An asparagine followed by two prolines marks this site on 7,8-dihydroneopterin aldolase from Bacteroidota. It sits in a loop that offers exposed backbone and acidic side chains, beside a patch formed by a tyrosine and an isoleucine.

Target sequence: MKGVVKIKNMRVYAFHGCLKEESKIGGDYLVNLRAYCNLAAAAETDSLEETANYTQLAKIITKEMATKSKLLESVAKRIINSCLKDVKVVERVVVEISKINPPINADVEAVMVLLEGRRS

Starting minibinder, 89 residues: GERARVRITMFPKQGAALVNAVSEDGKRFAVAFVPLSNVSASDDGVVRFRDVKLRYADGSERTVDFTTPKVPDFLTRQGDTEVFNVRLQ

The predicted pose of the binder on its target:
Amino acid sequence: MKGVVKIKNMRVYAFHGCLKEESKIGGDYLVNLRAYCNLAAAAETDSLEETANYTQLAKIITKEMATKSKLLESVAKRIINSCLKDVKVVERVVVEISKINPPINADVEAVMVLLEGRRS
Amino acid sequence: GERARVRITMFPKQGAALVNAVSEDGKRFAVAFVPLSNVSASDDGVVRFRDVKLRYADGSERTVDFTTPKVPDFLTRQGDTEVFNVRLQ
Repeated sequence: MKGVVKIKNMRVYAFHGCLKEESKIGGDYLVNLRAYCNLAAAAETDSLEETANYTQLAKIITKEMATKSKLLESVAKRIINSCLKDVKVVERVVVEISKINPPINADVEAVMVLLEGRRS
Repeated sequence: GERARVRITMFPKQGAALVNAVSEDGKRFAVAFVPLSNVSASDDGVVRFRDVKLRYADGSERTVDFTTPKVPDFLTRQGDTEVFNVRLQ
């Protein structure tokens, strides 16, 4: 039995980007994550050890977003790798990181990256 | 002054605002990081942004003033964003 555990629109304040002002002042971000996993055992046993614990997934996002990066792809990669490493039932992770009102000389509400990773 | 649409994000904990501006014709874009010491609310119902150093994509800069209407809690809420049509002076 395959399933998805999702984190929707997690709001995170972080200091990513290439501009000095971005690393000093920071910015507002939204993180969306989907963890694809086998949930058959968790559904039968009602066991947190057998599911993708969404509290653990949120803690991973908080930790990895707290480490500055120039590229959002680097942050997304760290989140994916930490989820796959630390959350045993997770087979595939899709993460989307949105930088709100970015300082890029364009009229956009946000810029975003979407990355996917699988357990090797 | 020149008319522009500005998207402003407030970062009161860091003492700054981020301003993205687009010209009325939609063709020119600028960014400014504005210290909140240059932002004041007045009793006449406006918020004044002073000495805003707009940086354009071509590397040129322009220092302007503008006002916006007051929006409840906007200046104090971390990461809050609003859009205004303003006249750059």

All structures and effects described here are computed predictions, assessed at the interface rather than measured.

Initially, binder Arg7, Thr9 and Asn20 hydrogen-bond to that asparagine, target Asn101, while binder Arg5 and Arg7 form salt bridges with target Asp107. Binder Leu18, Val31 and Phe33 gather around target Pro103. Each mutant is made from and compared with the working design, the best so far.

## Mutant 1: T81P

T81P is computed to be favorable and enters the working design. Threonine in this binder loop only grazes target Asn101, whereas proline rests against both Ile100 and Asn101. The ring probably supplies a compact nonpolar surface and may also stiffen the loop.

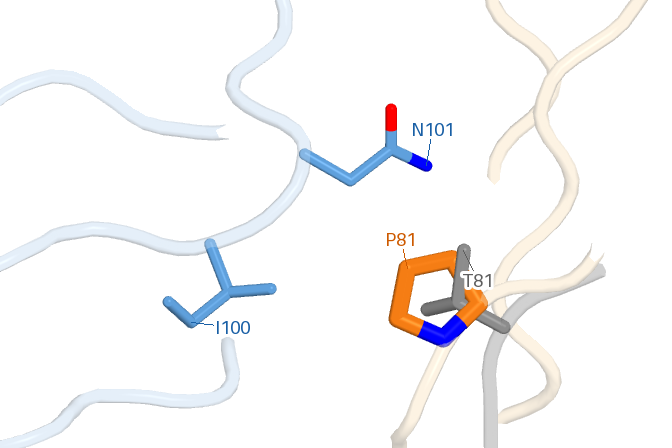
T81P beside target Ile100 and Asn101, with the old side chain gray, the new one orange and target residues blue. Only one of the repeated predictions is pictured each time, with dashes for its possible hydrogen bonds; the text counts only contacts that most of the models share.

## Mutant 2: L18M and F29R

With L18M and F29R, predicted binding is sharply reduced. Binder Leu18 on strand 2 normally covers target Pro103, and Phe29 on strand 3 lies along target Asn105, Ala106 and Asp107. The mutant cannot be placed reliably, so its contacts are unknown and neither substitution can be singled out.

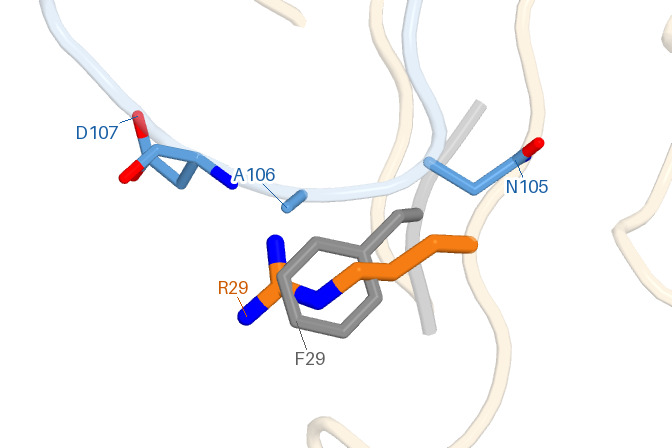
F29R with target Asn105, Ala106 and Asp107.

## Mutant 3: R7H and Q14L

R7H with Q14L comes out far behind in the prediction. In the working design, Arg7 engages target Asn101 and Asp107 through Glu109, while Gln14 hydrogen-bonds to target Tyr13. Histidine is shorter than arginine and mostly neutral, and leucine's side chain cannot hydrogen-bond. Either loss could matter, but no dependable complex emerges.

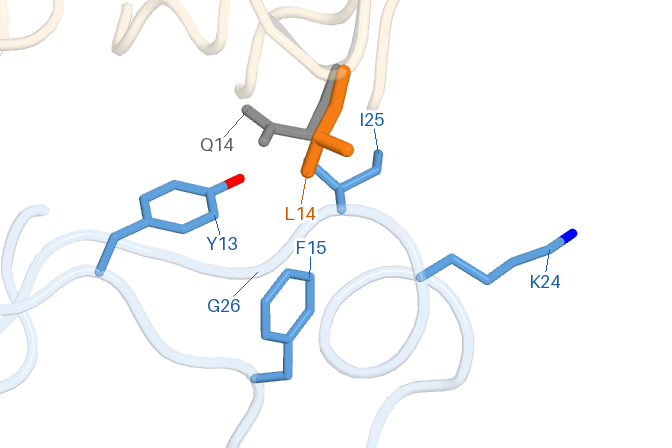
Q14L near target Tyr13, Phe15 and Ile25.

## Mutant 4: D80R

D80R leaves predicted binding essentially unchanged and is not kept. Binder loop residue Asp80 forms a salt bridge with target Arg11 but sits near the negative Asp28. Arginine instead lies against Arg11 despite their shared charge. Each residue seems to mix attraction with repulsion.

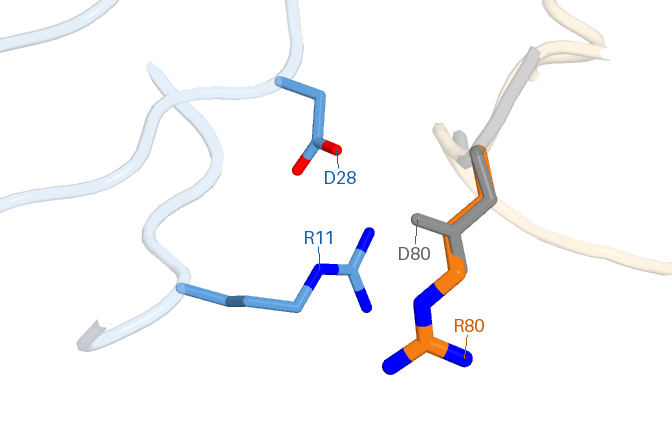
D80R with target Arg11 and Asp28.

## Mutant 5: R55S

R55S is computed to be about neutral, so arginine stays. On binder strand 6, marginal contact with target Asn105 becomes a hydrogen bond from the serine's backbone. Such a bond needs no particular side chain, which may explain the tolerance.

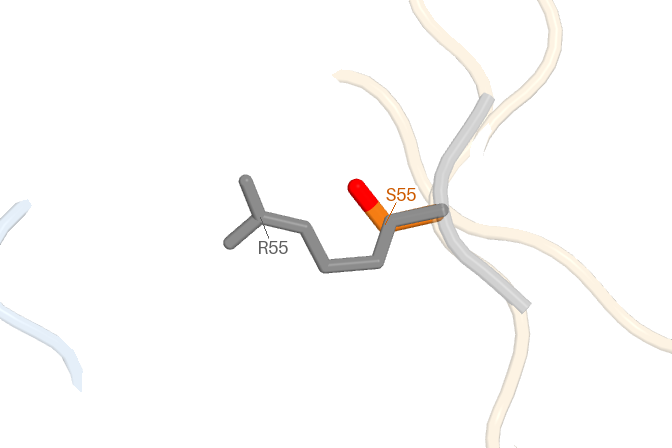
R55S, with no target residue close enough to be drawn.

## Mutant 6: N20W and V31L

Together, N20W and V31L are predicted to destabilize the complex. Binder Asn20 on strand 2 hydrogen-bonds to target Asn101 and Pro102; tryptophan moves to Ala106 and Asp107. Binder Leu31 adds contact with target Ile104, while binder Arg7 loses packing. Disturbing the polar network around Asn101 may outweigh the added contact, though neither substitution is isolated.

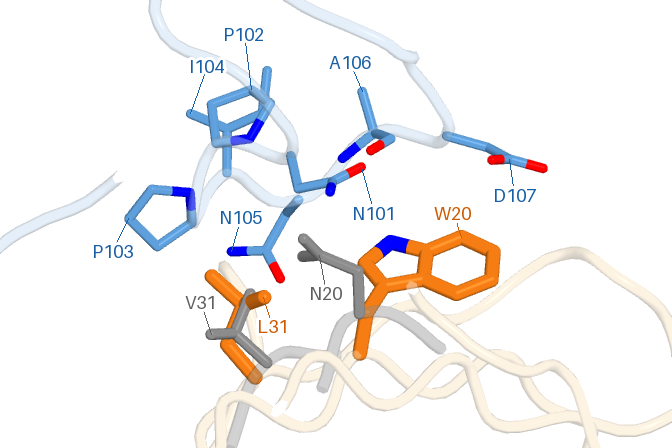
N20W and V31L along the target loop from Asn101 to Asp107.

## Mutant 7: F11K

F11K improves predicted binding and is carried forward. The phenylalanine on binder strand 1 leans on target Tyr13 and Gly27; lysine exchanges this for a salt bridge with Asp28. The close approach of binder Asp80 to that same acid also disappears, suggesting that a positive charge suits this spot better than an aromatic ring.

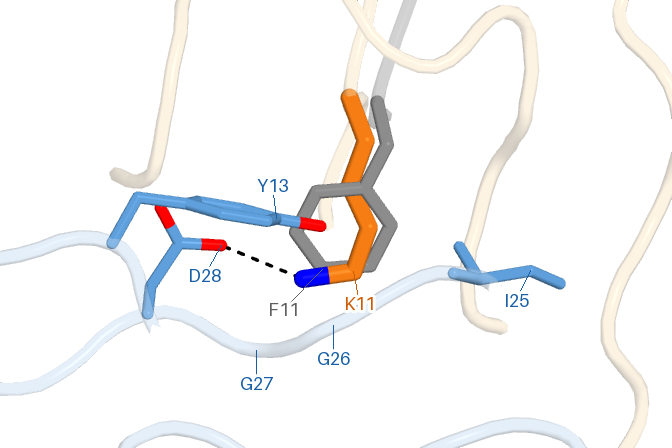
F11K with target Tyr13, Gly27 and Asp28.

## Mutant 8: V22Y

By the model, V22Y is much less likely to bind. Tyrosine on binder strand 2 presses against target Asp107, which valine only brushes, but binder Arg7 and Thr9 lose hydrogen bonds to target Asn101. The bulky ring may push the neighboring strand out of position.

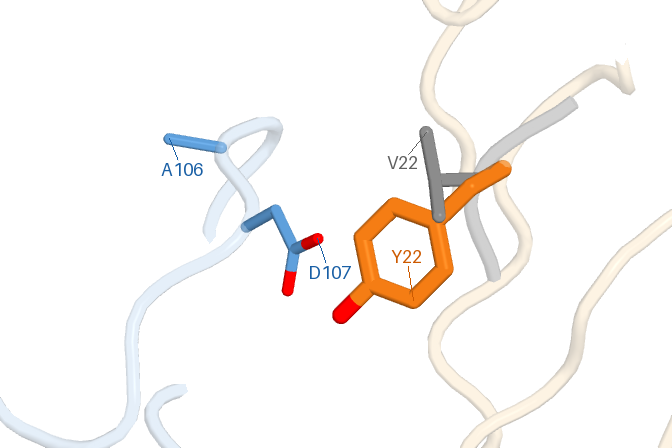
V22Y beside target Ala106 and Asp107.

## Mutant 9: Q78R

Q78R is computed to be unfavorable. The binder's loop glutamine skims target Arg11, Tyr13 and Asp28. Arginine gains a backbone hydrogen bond to Arg11, but binder Leu18 comes off target Pro103. That lost packing, or the meeting of positive charges, could be responsible.

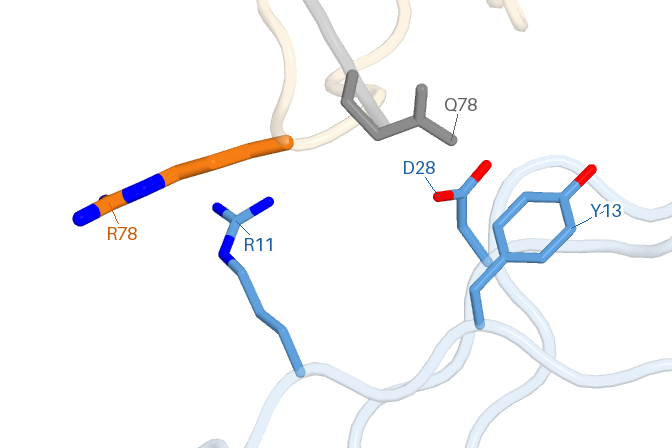
Q78R with target Arg11, Tyr13 and Asp28.

## Mutant 10: I8N and F29K

Combining I8N and F29K greatly reduces predicted binding, and no trustworthy arrangement of the complex results. Binder Ile8 hardly meets target Asn101 and may instead support the binder's fold. Lysine removes the ring lying along target Asn105 to Asp107. Their effects cannot be separated.

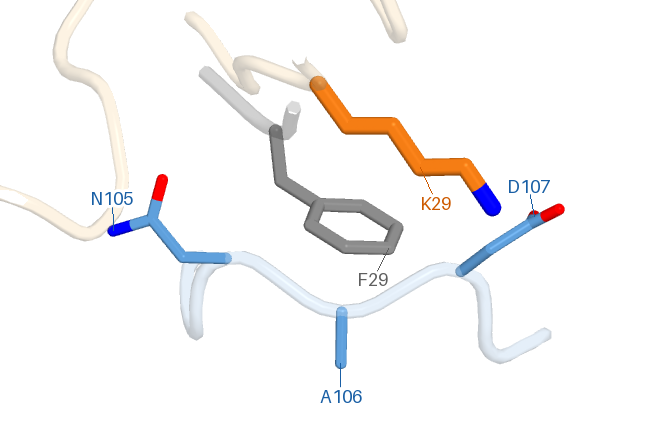
F29K laid onto the earlier design's pose, with target Asn105, Ala106 and Asp107.

## Mutant 11: R7K and K11Q

R7K plus K11Q is predicted to destabilize the complex severely. Both new strand 1 residues make hydrogen bonds, Lys7 to target Asn101 and Val108, and Gln11 to target Asp28. However, the salt bridges to target Asp107 and Asp28 vanish, along with Arg7's packing. Hydrogen bonds alone appear to be a poor replacement.

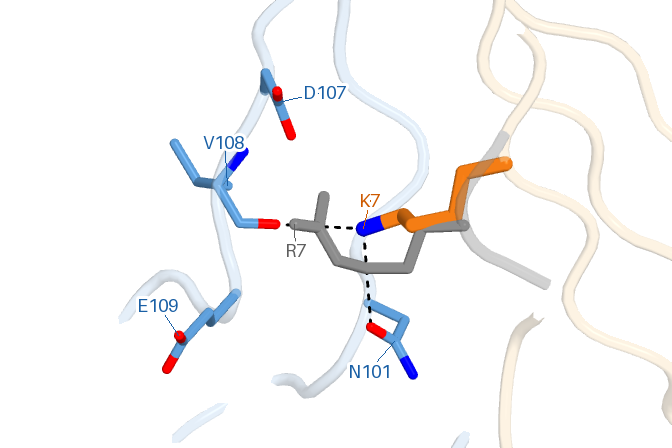
R7K with target Asn101, Asp107, Val108 and Glu109.

## Mutant 12: Q14Y and F29T

Q14Y with F29T comes out ahead in the prediction, and both join the working design. Binder Tyr14 gives up glutamine's hydrogen bond but lies against target Tyr13 and Phe15. Binder Thr29 loses contact with target Asp107 while hydrogen-bonding to Asn105, including its backbone. Aromatic packing, a better polar match to the loop, or both may account for the gain.

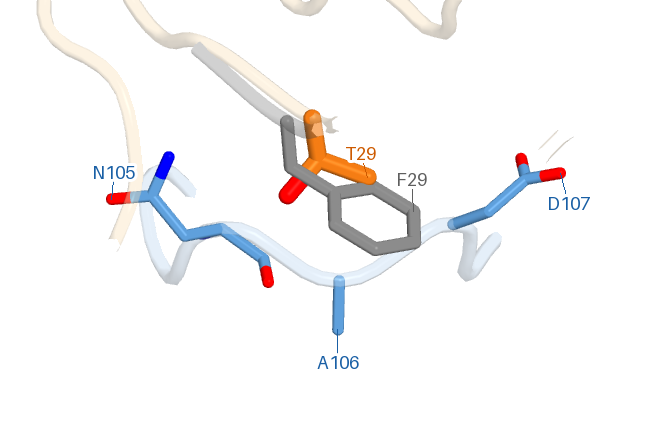
F29T beside target Asn105, Ala106 and Asp107.

## Mutant 13: T29H and P81V

Predicted binding is reduced by T29H and P81V. Binder His29 reaches target Asp107 but lacks threonine's bond to the Asn105 backbone. Binder Val81 touches target Asn101 instead of Ile100, and binder Val22 leaves Asp107. Either substitution could be loosening the fit.

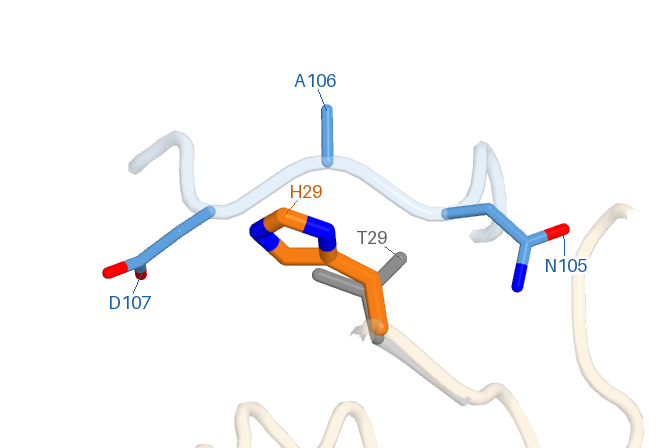
T29H with target Asn105, Ala106 and Asp107.

## Mutant 14: L18E

L18E is computed to be strongly unfavorable, and the binder's placement becomes uncertain. Binder Leu18 ordinarily sits on target Pro103. Glutamate would put a charge against that nonpolar ring, probably shedding water with little compensation.

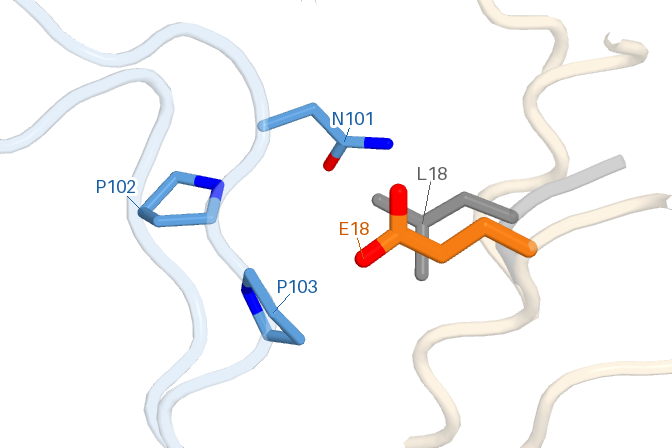
L18E near target Asn101, Pro102 and Pro103.

## Mutant 15: T9S and F33W

T9S and F33W are jointly predicted to stabilize the complex, and both are kept. Binder Ser9 preserves the hydrogen bond to target Asn101. On strand 3, Trp33 retains target Glu21, Ile25 and Pro103 and extends to Glu22, while binder Arg7 gains packing against target Glu109. Broader coverage of the target helix is a plausible cause, but serine may contribute.

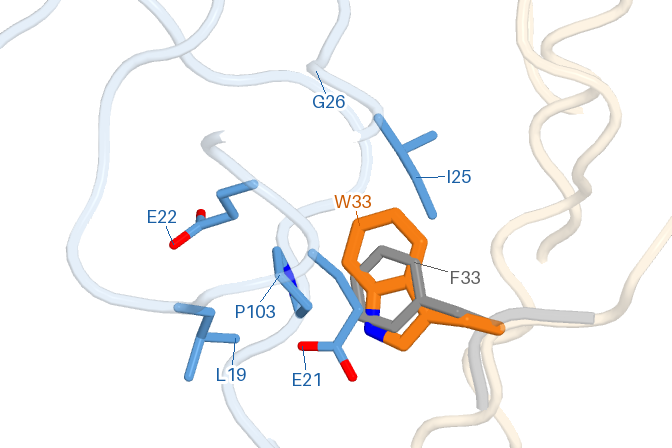
F33W with target Glu21, Glu22, Ile25 and Pro103.

## Mutant 16: K11N and A30L

The model makes K11N with A30L far less likely to bind. Binder Asn11 hydrogen-bonds to target Tyr13 and the Ile25 backbone but forfeits the Asp28 salt bridge, a likely cost. Binder position 30 scarcely reaches target Asn105 with either side chain, yet leucine could act indirectly, since packing by binder Thr29 and Trp33 shifts.

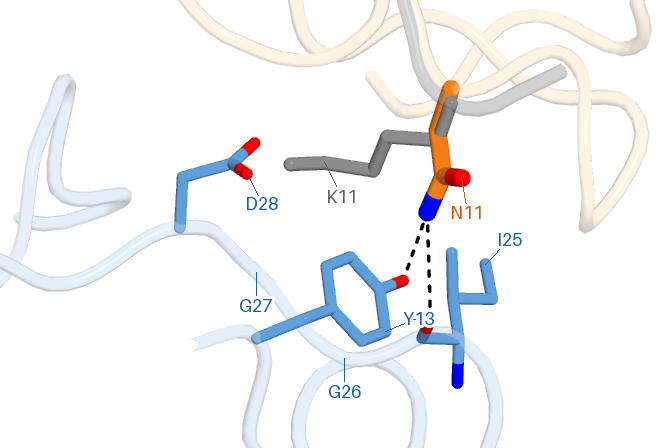
K11N with target Tyr13, Ile25 and Asp28.

## Mutant 17: A30N

A30N falls behind in the prediction. Like alanine, asparagine on binder strand 3 makes little contact with target Asn105. Elsewhere, binder Arg55 gains a salt bridge to target Glu21, and binder Arg7 leaves target Glu109. These contacts do not clearly explain the result.

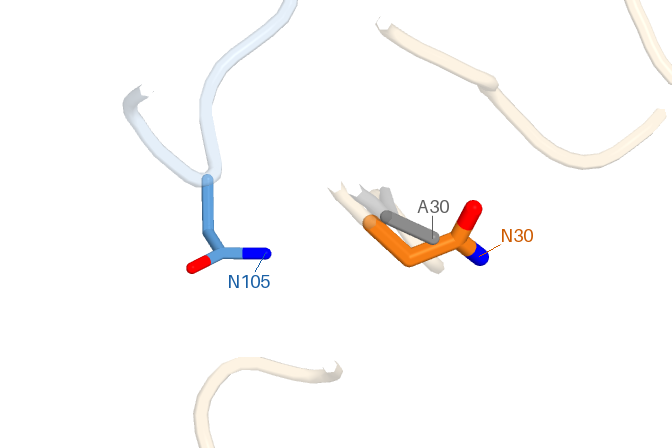
A30N near target Asn105.

## Mutant 18: R5S

R5S markedly reduces predicted binding. Arg5 on binder strand 1 pairs with target Asp107, whereas serine makes no lasting contact, and binder Val31 and Trp33 also shift their packing. A long, positive side chain appears important for holding this end of the target loop.

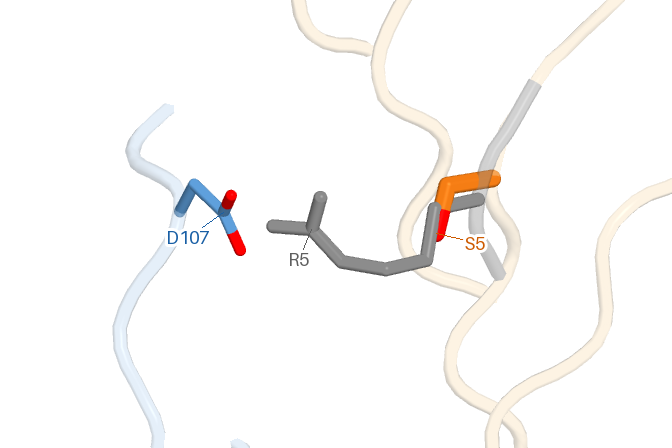
R5S with target Asp107.

## Mutant 19: Q78M

Q78M comes out about level in the prediction and is not adopted. Methionine in this binder loop keeps glutamine's contact with target Tyr13 but drops its hydrogen bond to Asp28, suggesting that this bond adds little.

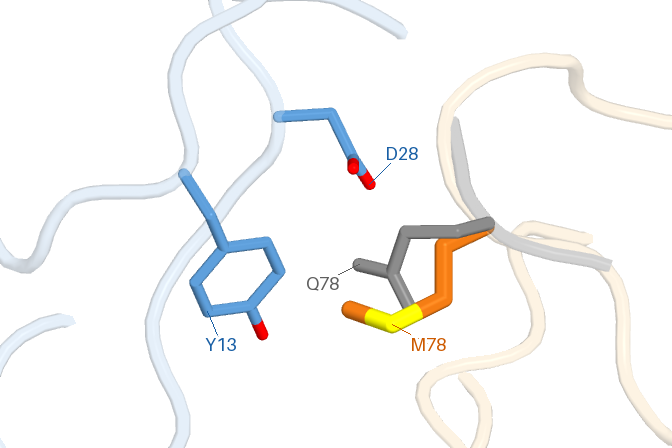
Q78M with target Tyr13 and Asp28.

## The resulting design

The best design overall carries T9S, F11K, Q14Y, F29T, F33W and T81P. Its predicted binding is greatly improved over the start, and its interface is modelled with confidence.

Final sequence: GERARVRISMKPKYGAALVNAVSEDGKRTAVAWVPLSNVSASDDGVVRFRDVKLRYADGSERTVDFTTPKVPDFLTRQGDPEVFNVRLQ

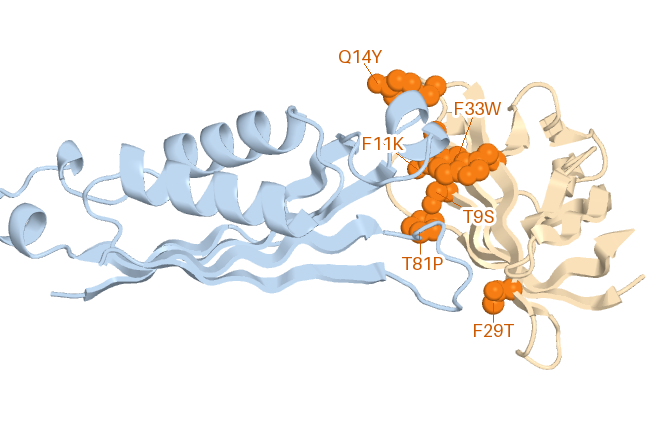
The final complex, with the target pale blue, the binder pale orange and side chains that differ from the start as orange spheres.

## What this target wants

The predictions favor a binder that meets target Asn101 and the nearby backbone with hydrogen bonds, here from Arg7, Ser9 and Asn20. They also favor long, positive side chains facing the target's acids: binder Arg5 for Asp107 and binder Lys11 for Asp28, each supported by a single substitution.

Nonpolar contacts complete the modelled fit, with binder Leu18 and Val31 on target Pro103 and binder Pro81 on target Ile100. Aromatic rings at binder positions 14 and 33 and a small hydroxyl-bearing residue at 29 also appear suitable, although that evidence comes from paired substitutions. Binder positions 55 and 80 tolerate the replacements tried, and 78 accepts methionine better than arginine.

The predictions argue against an acid facing target Pro103, loss of the positive charges on binder strand 1, and replacing binder Ala30 with something larger. They also disfavor large rings at binder position 22 and probably 20, where added contact comes with a disturbed network around target Asn101.